Scientist: The target is a bacterial STAS domain-containing protein, and the site is a mostly helical patch with adjoining loops.

Its sequence is: MEINLESNGIKIKGNCVIQELKPLQKTMLDIVESERSSVELDLSGVEAIDTAGVQLLAVCRNNTLEKDKTFRIIAESAVVREALKITGLESMLEDTKNV

The starting antibody Fv is: VH: QVQLVQSGAEVKKPGASVKVSCKASGYTFTDYSINWMRQAPGQGLEWMGWIYPGNGATTYADKFQGRVTFTLDTSISTAYMELSRLRSDDTAVYYCARLGGLNPGEYDSYWGQGTLVTVSS VL: DVVMTQSPLSLPVTLGQPASISCRSSQSDPLLQPGAFVHWYLQKPGQSPQLLIYLNSNRFSGVPDRFSGSGSGTDFTLKISRVEAEDVGVYYCMQQLFGIYTFGQGTKLEIK

Predicted starting complex, target first:
């Protein structure tokens, strides 16, 4: 798994699976606790995501919202979209700005 | 065609160790974790932990931490579970299983046939 | 540590009647309520466990449509609309949380 800090968020490439999640968990925690006012995720490079990967995204979102920050998945691969759909978390892709 | 084939039944004395093998076939062994469960006679299923053949990472259930060790021989697609300092309440059928998949929508479940380990004096 | 509590532990059922098995997780974190990460297994007599339902409500391939799963929050239910003789065995719920797997105690279904 490759994790890149971008000027507009975090970009993730590779596999979001339990065996590889620890570096991502640490980076997400650091960003949620940082001075940034938002957490933006580019998941377009994610090639595989398991149940633990989906759980980490959910935890990241809720921790972000608890700190009164905005959370956005700004891009996602097909595997991420399908994983969120089958787990009942597809609403994480919604952008309230388009209401 | 995914198969998990376990070693035969074992009879052990208290204080000994047992090592159960689980040979995988029909898939790429290094792509999926192997989970270990046990079931005492007349009792429910109990998860012991998993090992990931891709990098050797392990997770052990708290109850077994310090007594169980998972190992691999990737050249023969085989996982091993070793339980030490056996007690009579370790008498159980031990299972290996490949649970889940590479994403939530590919959730599969493949179990070995089970290995009876009897611990008696 | 998560505890999965099944009810009932023993379930005698008349052939052709419905059956319902409850499972409750001690994990109450509302973050994980959506997309409940609970699975259901059946262990028939003398066999290894087999998957029935994954991710709360999805039937595994080849599982008859008389089996259904539902639930939210900490409470999950497996239903059998009409019990058949082949449904005899022990039913387990299992929760998957960050790579930790926790089985319920099991529910023994018998035909009375």
């Amino acid at each position: 798994m490759e994790i890149n800090l971008e000027s507009n968020g975090i970009k993730i490439k590779g596999n979001c699976v339990i065996q590889e999640l620890k570096p991502l968990q640490k980076t997400m925690l650091d960003i949620v606790e940082s001075e940034r006012s938002s957490v933006e995720l580019d998941l377009s490079g994610v090639e595989a995501i398991d149940t633990a990967g989906v759980q980490l995204l959910a935890v990241c979102r809720n921790n972000t919202l608890e700190k009164d920050k905005t959370f956005r998945i700004i891009a996602e691969s097909a595997v991420v979209r399908e994983a969120l759909k089958i787990t009942g978390l597809e609403s994480m892709l919604e952008d309230t700005k388009n209401v | 065609q995914v198969q998990l084939v376990q070693s035969g039944a074992e009879v052990k004395k208290p204080g000994a160790s047992v090592k159960v093998s689980c040979k995988a076939s029909g898939y790429t062994f290094t792509d999926y974790s192997i989970n270990w469960m046990r079931q005492a006679p007349g009792q429910g299923l109990e998860w012991m932990g998993w090992i990931y053949p891709g990098n050797g990472a392990t997770t052990y259930a708290d109850k077994f931490q310090g007594r169980v060790t998972f190992t691999l021989d990737t050249s023969i697609s085989t996982a091993y579970m070793e339980l030490s300092r056996l007690r009579s309440d370790d008498t159980a059928v031990y299972y290996c299983a490949r649970l889940g998949g590479l994403n939530p929508g590919e959730y599969d479940s493949y179990w070995g046939q089970g290995t009876l380990v009897t611990v008696s004096s | 540590d998560v505890v999965m509590t099944q009810s009932p532990l023993s379930l005698p059922v008349t052939l052709g009647q419905p059956a319902s098995i409850s499972c409750r997780s001690s994990q109450s974190d509302p973050l994980l309520q959506p997309g409940a990460f609970v699975h259901w297994y059946l262990q028939k007599p003398g066999q290894s466990p087999q998957l029935l339902i994954y991710l709360n409500s999805n039937r595994f391939s080849g599982v008859p449509d008389r089996f259904s799963g539902s639930g939210s929050g900490t409470d999950f239910t497996l239903k059998i609309s009409r019990v058949e003789a082949e449904d005899v065995g022990v039913y387990y719920c299992m929760q998957q949380l960050f790579g930790i797997y926790t089985f319920g105690q099991g529910t023994k279904l018998e035909i009375k």

Colleague: Every structure and binding verdict here comes from computation, not experiment. Numbering runs sequentially along each chain. I call binder residues heavy or light; the others, such as Thr51 and Gln55, are the target's.

Scientist: Evaluate histidine in place of light Gln96, with glutamine in place of light Phe98.

Colleague: Predicted affinity falls sharply. Originally, light Gln96 rests against Thr51, and light Phe98 against Gln55, Leu56 and Val59. The variant has no reliable pose, so I can't apportion blame.

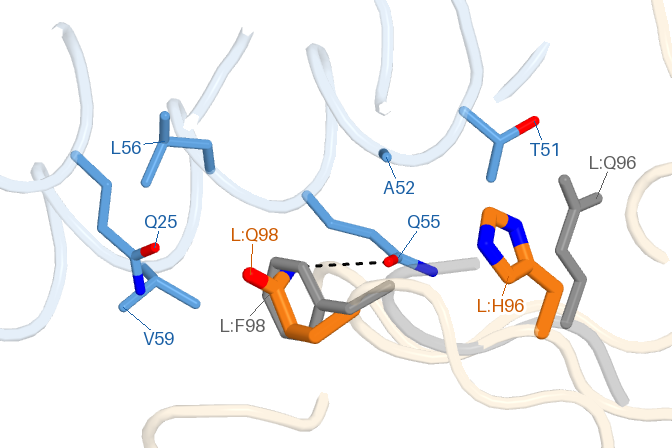
Light His96 and Gln98 (orange) replace the old side chains (gray) near target Thr51, Gln55 and Val59 (blue). The close-ups each come from a single predicted structure, whose polar contacts are dashed; only those that persist from model to model count as bonds in the text.

Scientist: With arginine in place of heavy Tyr52 and aspartate in place of light Leu32, does binding stay the same?

Colleague: No, it is predicted to drop greatly. The tyrosine lies against Gln19, while the leucine has no consistent partner. Two new charges may suit this surface poorly, but no dependable structure emerges.

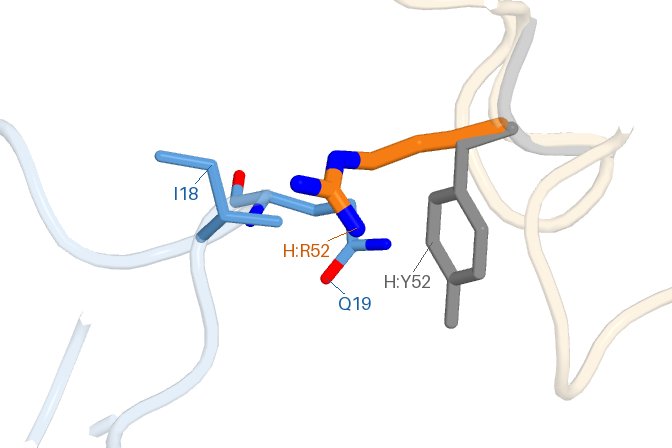
Heavy Arg52, overlaid on the earlier pose, near target Ile18 and Gln19.

Scientist: Does glutamate in place of light Gln96 weaken or strengthen the association?

Colleague: It strengthens it greatly in the prediction, and becomes the baseline. This CDR-L3 residue keeps its Thr51 packing and backbone hydrogen bond to Gln55, and adds a hydrogen bond to Thr51. A carboxylate is plausibly a better acceptor there than an amide.

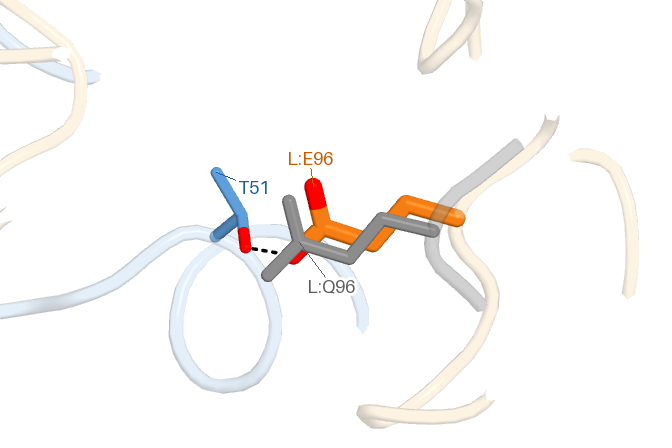
Glutamate in place of light Gln96, beside target Thr51.

Scientist: Rate alanine in place of light Pro34, with methionine in place of light Glu96: helps, hurts or neutral?

Colleague: It hurts predicted binding. Light position 34 touches Ala58 either way. Methionine reaches Ala52 but loses the Thr51 hydrogen bond, and heavy Pro104 leaves Asp50, Thr51 and Thr87, possibly adding to the cost.

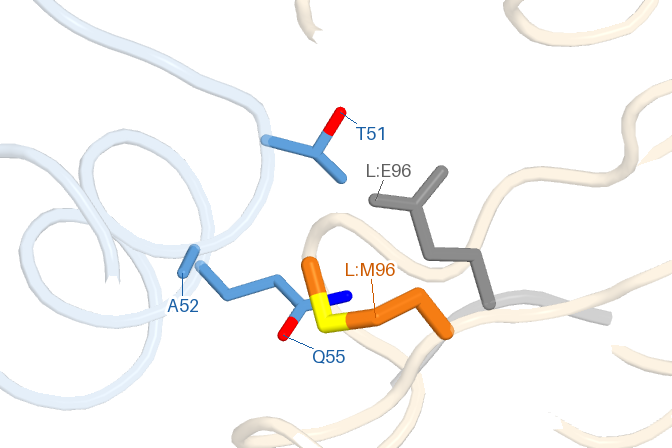
Methionine in place of light Glu96, near target Thr51, Ala52 and Gln55.

Scientist: How does leucine in place of light Asn58 affect affinity?

Colleague: No discernible effect is predicted. Both side chains lean on Ile86 from CDR-L2, so extra hydrophobicity seems to add little.

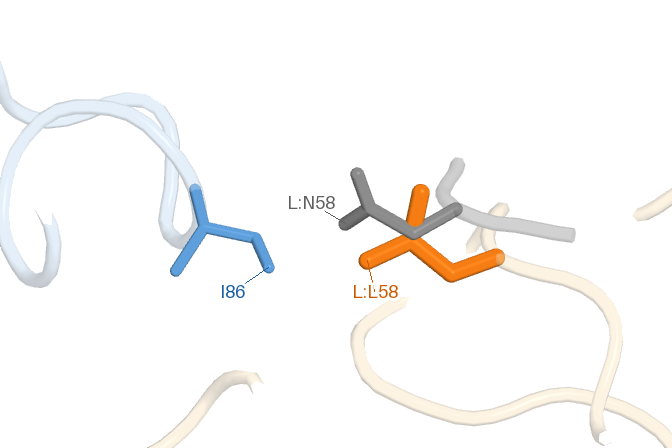
Leucine in place of light Asn58, beside target Ile86.

Scientist: Would binding be unchanged with isoleucine in place of light Leu31 and lysine in place of light Leu55?

Colleague: No, modelled binding falls steeply, leaving no trustworthy pose. In the baseline, light Leu31 meets Asn62, and light Leu55 covers Ile86 and Thr87. A charge beside Ile86 could be costly, though neither replacement is tested alone.

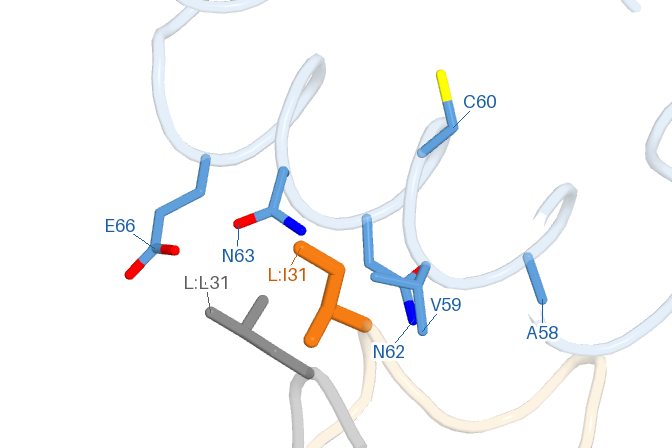
Light Ile31, overlaid on the earlier pose, near target Val59, Asn62 and Asn63.

Scientist: Does tyrosine in place of light Glu96 weaken or strengthen binding?

Colleague: It is predicted to weaken it severely. The carboxylate that bonds to Thr51 is gone, and the ring may be too bulky, though the variant's placement is uncertain.

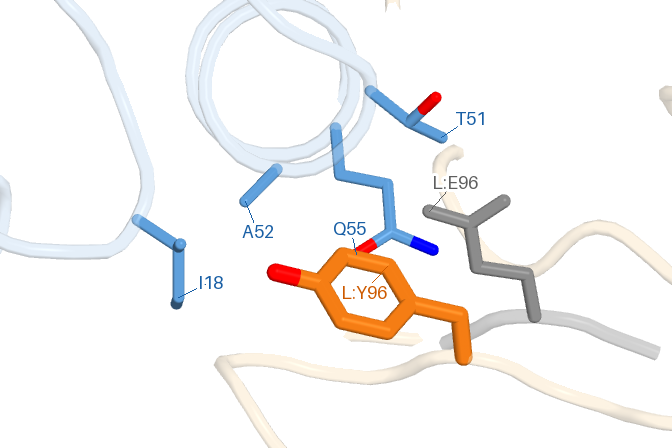
Tyrosine in place of light Glu96, near target Thr51, Ala52 and Gln55.

Scientist: How do you rate leucine in place of light Phe98?

Colleague: Neutral, by prediction. Leucine keeps Gln55 and Leu56 but lets go of Val59, which light Leu32 picks up, perhaps in compensation.

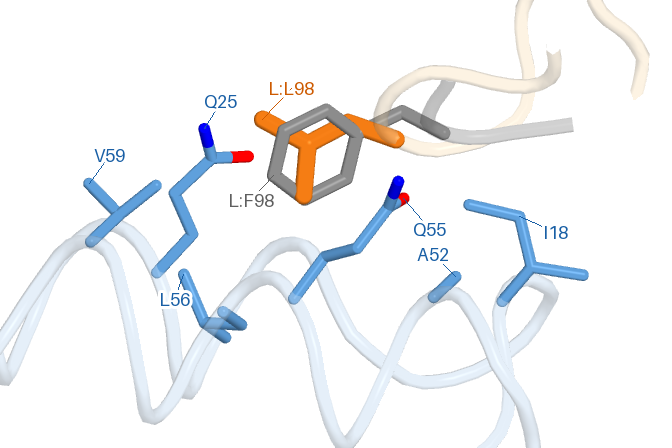
Leucine in place of light Phe98, near target Gln55, Leu56 and Val59.

Scientist: Evaluate aspartate in place of heavy Asn55.

Colleague: Computed affinity hardly moves. This CDR-H2 asparagine only grazes Gln19, and aspartate finds no lasting partner, so little seems at stake.

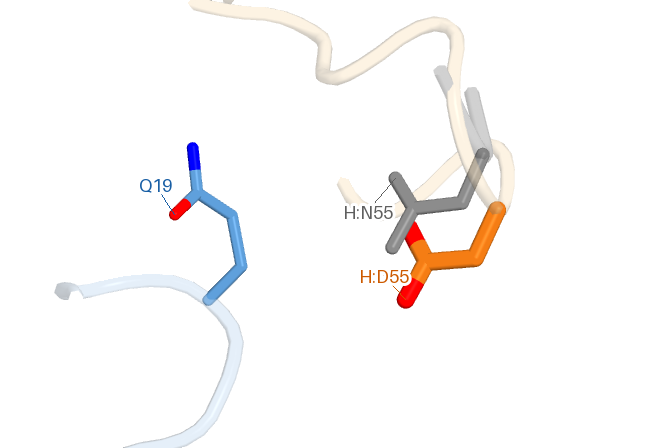
Aspartate in place of heavy Asn55, near target Gln19.

Scientist: With asparagine in place of heavy Ser33 and lysine in place of heavy Leu102, does binding stay level?

Colleague: No, predicted binding increases, and both join the baseline. In CDR-H1, serine only brushes Gln19, whereas the longer asparagine packs against it and forms a hydrogen bond. Lysine, like leucine, skims the loop around Ile49. The Gln19 bond may explain the gain, but this step doesn't isolate it.

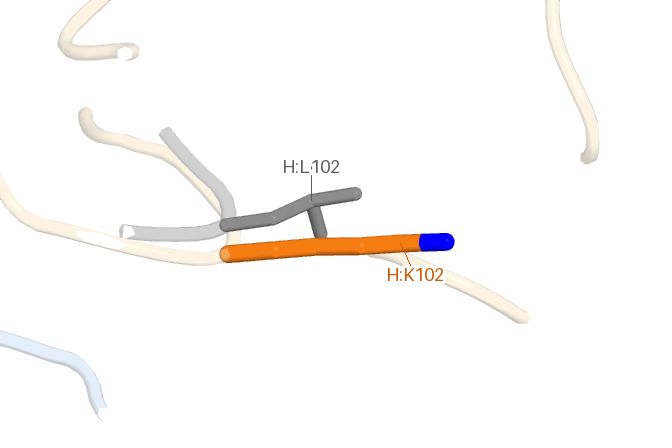
Lysine in place of heavy Leu102, with no target residue near enough to draw.

Scientist: Does valine in place of heavy Trp50, with alanine in place of light Gly35, weaken or strengthen the association?

Colleague: It strengthens the modelled association, and both carry forward. Valine gives up tryptophan's contact with Ile18, which heavy Tyr52 takes over. Unlike glycine, the CDR-L1 alanine nestles against Gln55 and makes a backbone hydrogen bond to it. Light Asn58 gains a bond to Ile86's backbone, while heavy Asn33 loses its Gln19 bond. Either replacement could be responsible.

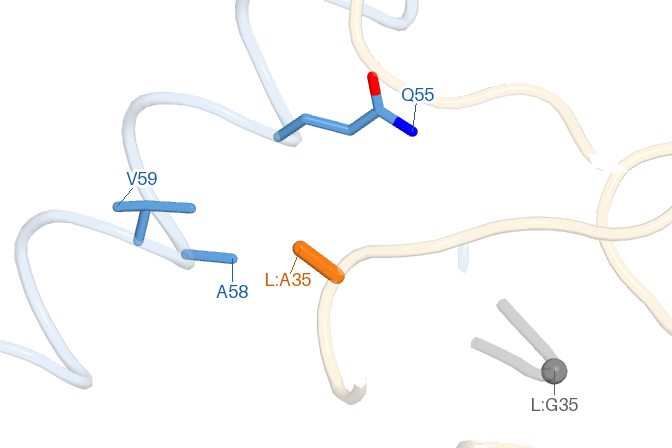
Light Ala35 near target Gln55, Ala58 and Val59, with the old binder overlaid on the new pose.

Scientist: Rate aspartate in place of light Ala35, with valine in place of light Phe98.

Colleague: It hurts predicted binding badly. Both positions keep their backbone bonds to Gln55 but stop packing against it, and valine also misses Ala52, Leu56 and Val59. Those bonds apparently can't substitute for nonpolar coverage.

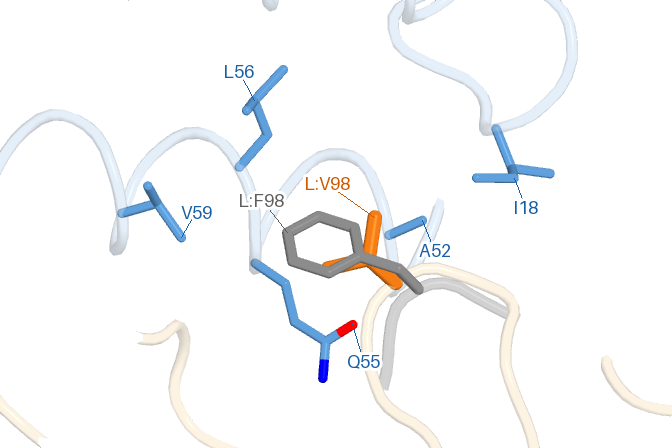
Valine in place of light Phe98, near target Ala52, Gln55, Leu56 and Val59.

Scientist: Evaluate leucine in place of heavy Lys102, with glutamine in place of light Glu96.

Colleague: Expected affinity decreases sharply. Heavy position 102 still skims Ile49 and Asp50, and light position 96 still meets Thr51 and Gln55, so their contacts don't explain it. Both lose a charge, which might matter.

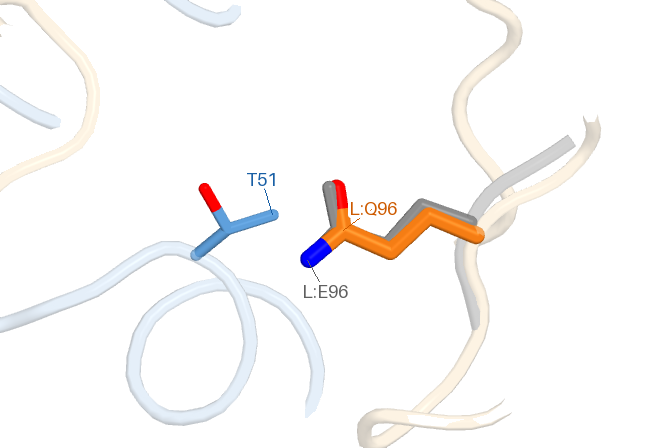
Glutamine in place of light Glu96, beside target Thr51.

Scientist: If that same glutamine comes instead with isoleucine in place of heavy Tyr107, does binding match the baseline?

Colleague: No, it is predicted to decrease. Isoleucine loses tyrosine's faint touch on Thr51, while glutamine keeps glutamate's contacts. Both steps lose heavy Pro104's contact with Ile86, and their shared replacement suggests the glutamate matters.

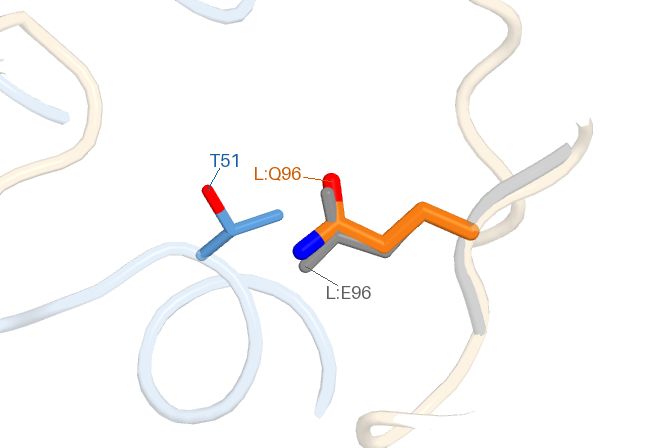
Glutamine in place of light Glu96 in this variant, with target Thr51.

Scientist: Does histidine in place of both heavy Gly101 and heavy Tyr107 weaken or strengthen binding?

Colleague: Neither, as modelled. Heavy position 101 still grazes Asp50, and 107 loses its marginal Thr51 contact. These CDR-H3 positions seem peripheral.

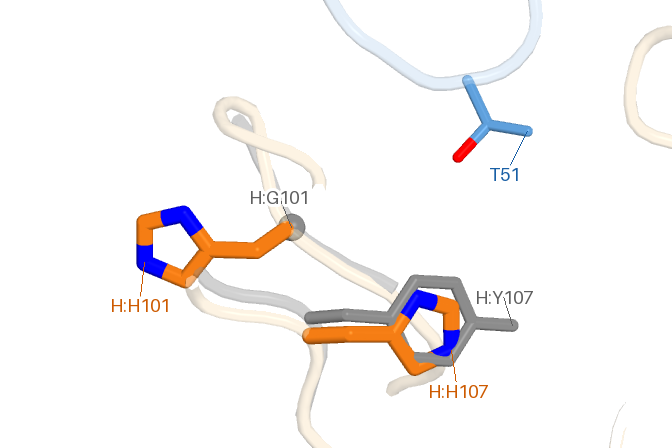
Histidines in place of heavy Gly101 and Tyr107, near target Thr51.

Scientist: Rate serine in place of heavy Asn103.

Colleague: Neutral in the prediction. Asparagine brushes Ala48, Ile49 and Asp50, and serine the latter two, so shortening it probably sacrifices little.

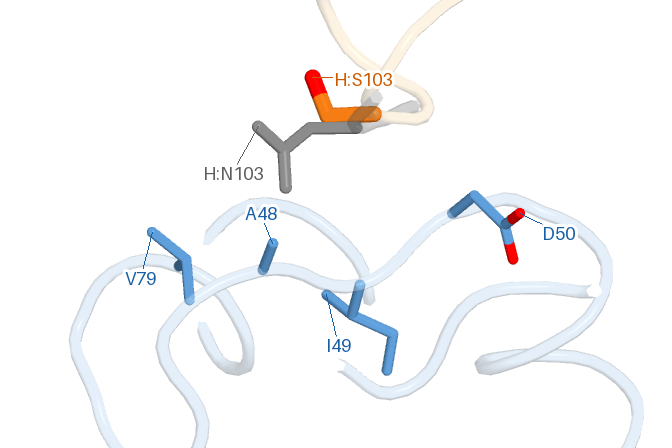
Serine in place of heavy Asn103, near target Ala48, Ile49 and Asp50.

Scientist: Evaluate serine in place of light Phe37, with isoleucine in place of light Phe98.

Colleague: Predicted affinity decreases. Light Phe37 spans Thr51, Gln55 and Thr87, whereas serine scarcely reaches the first two. Isoleucine holds Gln55 but loses Ala52, Leu56 and Val59. Removing both rings probably leaves too little packing.

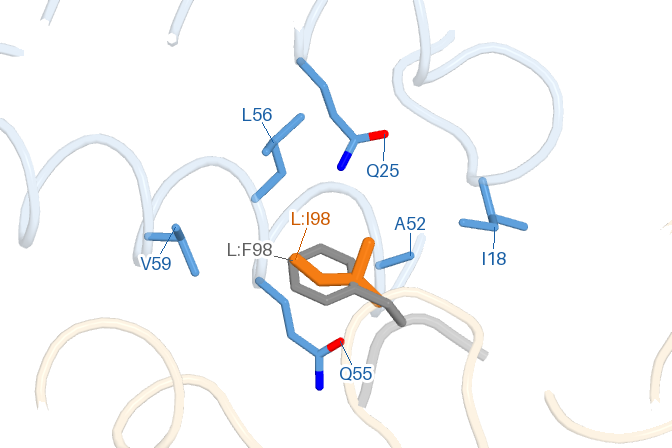
Isoleucine in place of light Phe98, near target Ala52, Gln55, Leu56 and Val59.

Scientist: With tryptophan in place of heavy Tyr107 and tyrosine in place of light Phe98, does binding stay the same?

Colleague: Yes, roughly, by prediction, so the baseline stands. Tryptophan likewise only grazes Thr51. Tyrosine's ring preserves packing against Ala52, Gln55 and Leu56, while light Leu32 takes over Val59.

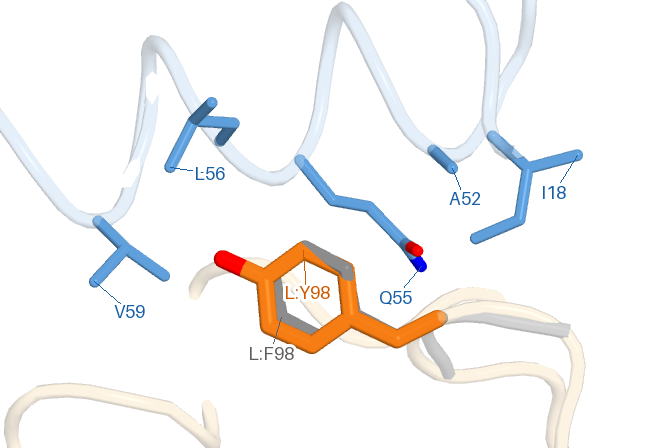
Tyrosine in place of light Phe98, near target Ala52, Gln55, Leu56 and Val59.

Scientist: Which design ranks highest overall?

Colleague: The one with heavy Asn33, Val50 and Lys102, and light Ala35 and Glu96. It is predicted to bind far better than the start, with a confidently modelled interface.

Its sequence is: VH: QVQLVQSGAEVKKPGASVKVSCKASGYTFTDYNINWMRQAPGQGLEWMGVIYPGNGATTYADKFQGRVTFTLDTSISTAYMELSRLRSDDTAVYYCARLGGKNPGEYDSYWGQGTLVTVSS VL: DVVMTQSPLSLPVTLGQPASISCRSSQSDPLLQPAAFVHWYLQKPGQSPQLLIYLNSNRFSGVPDRFSGSGSGTDFTLKISRVEAEDVGVYYCMQELFGIYTFGQGTKLEIK

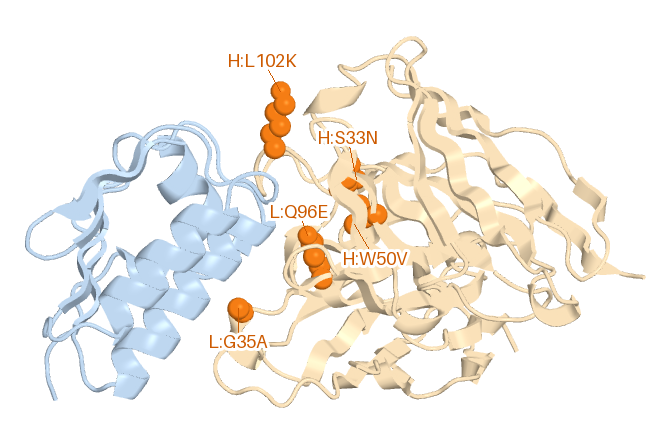
The final complex, with target pale blue, binder pale orange and side chains changed from the start as orange spheres.

Scientist: So what does this target want from a binder?

Colleague: The predictions favor a light-chain grip around Thr51 and Gln55. Glutamate at light 96 has the clearest support, as the only gain from a lone replacement. Light 98 suits a side chain that reaches Leu56: phenylalanine, tyrosine or leucine. Paired replacements suggest a small alanine at light 35 and a ring at light 37.

Around that core, heavy Tyr52 covers Ile18, light Leu31 meets Asn62, heavy Pro104 and light Leu55 give nonpolar cover to Thr87, and light Asn58 bonds to Ile86's backbone, though leucine serves there too. Heavy 55, 101, 103 and 107 tolerate some change.

The predictions disfavor giving up light Glu96, or putting glutamine, valine or isoleucine at light 98. New charges at heavy 52 or light 32, 35 and 55 also look risky, though most of these warnings rest on paired replacements.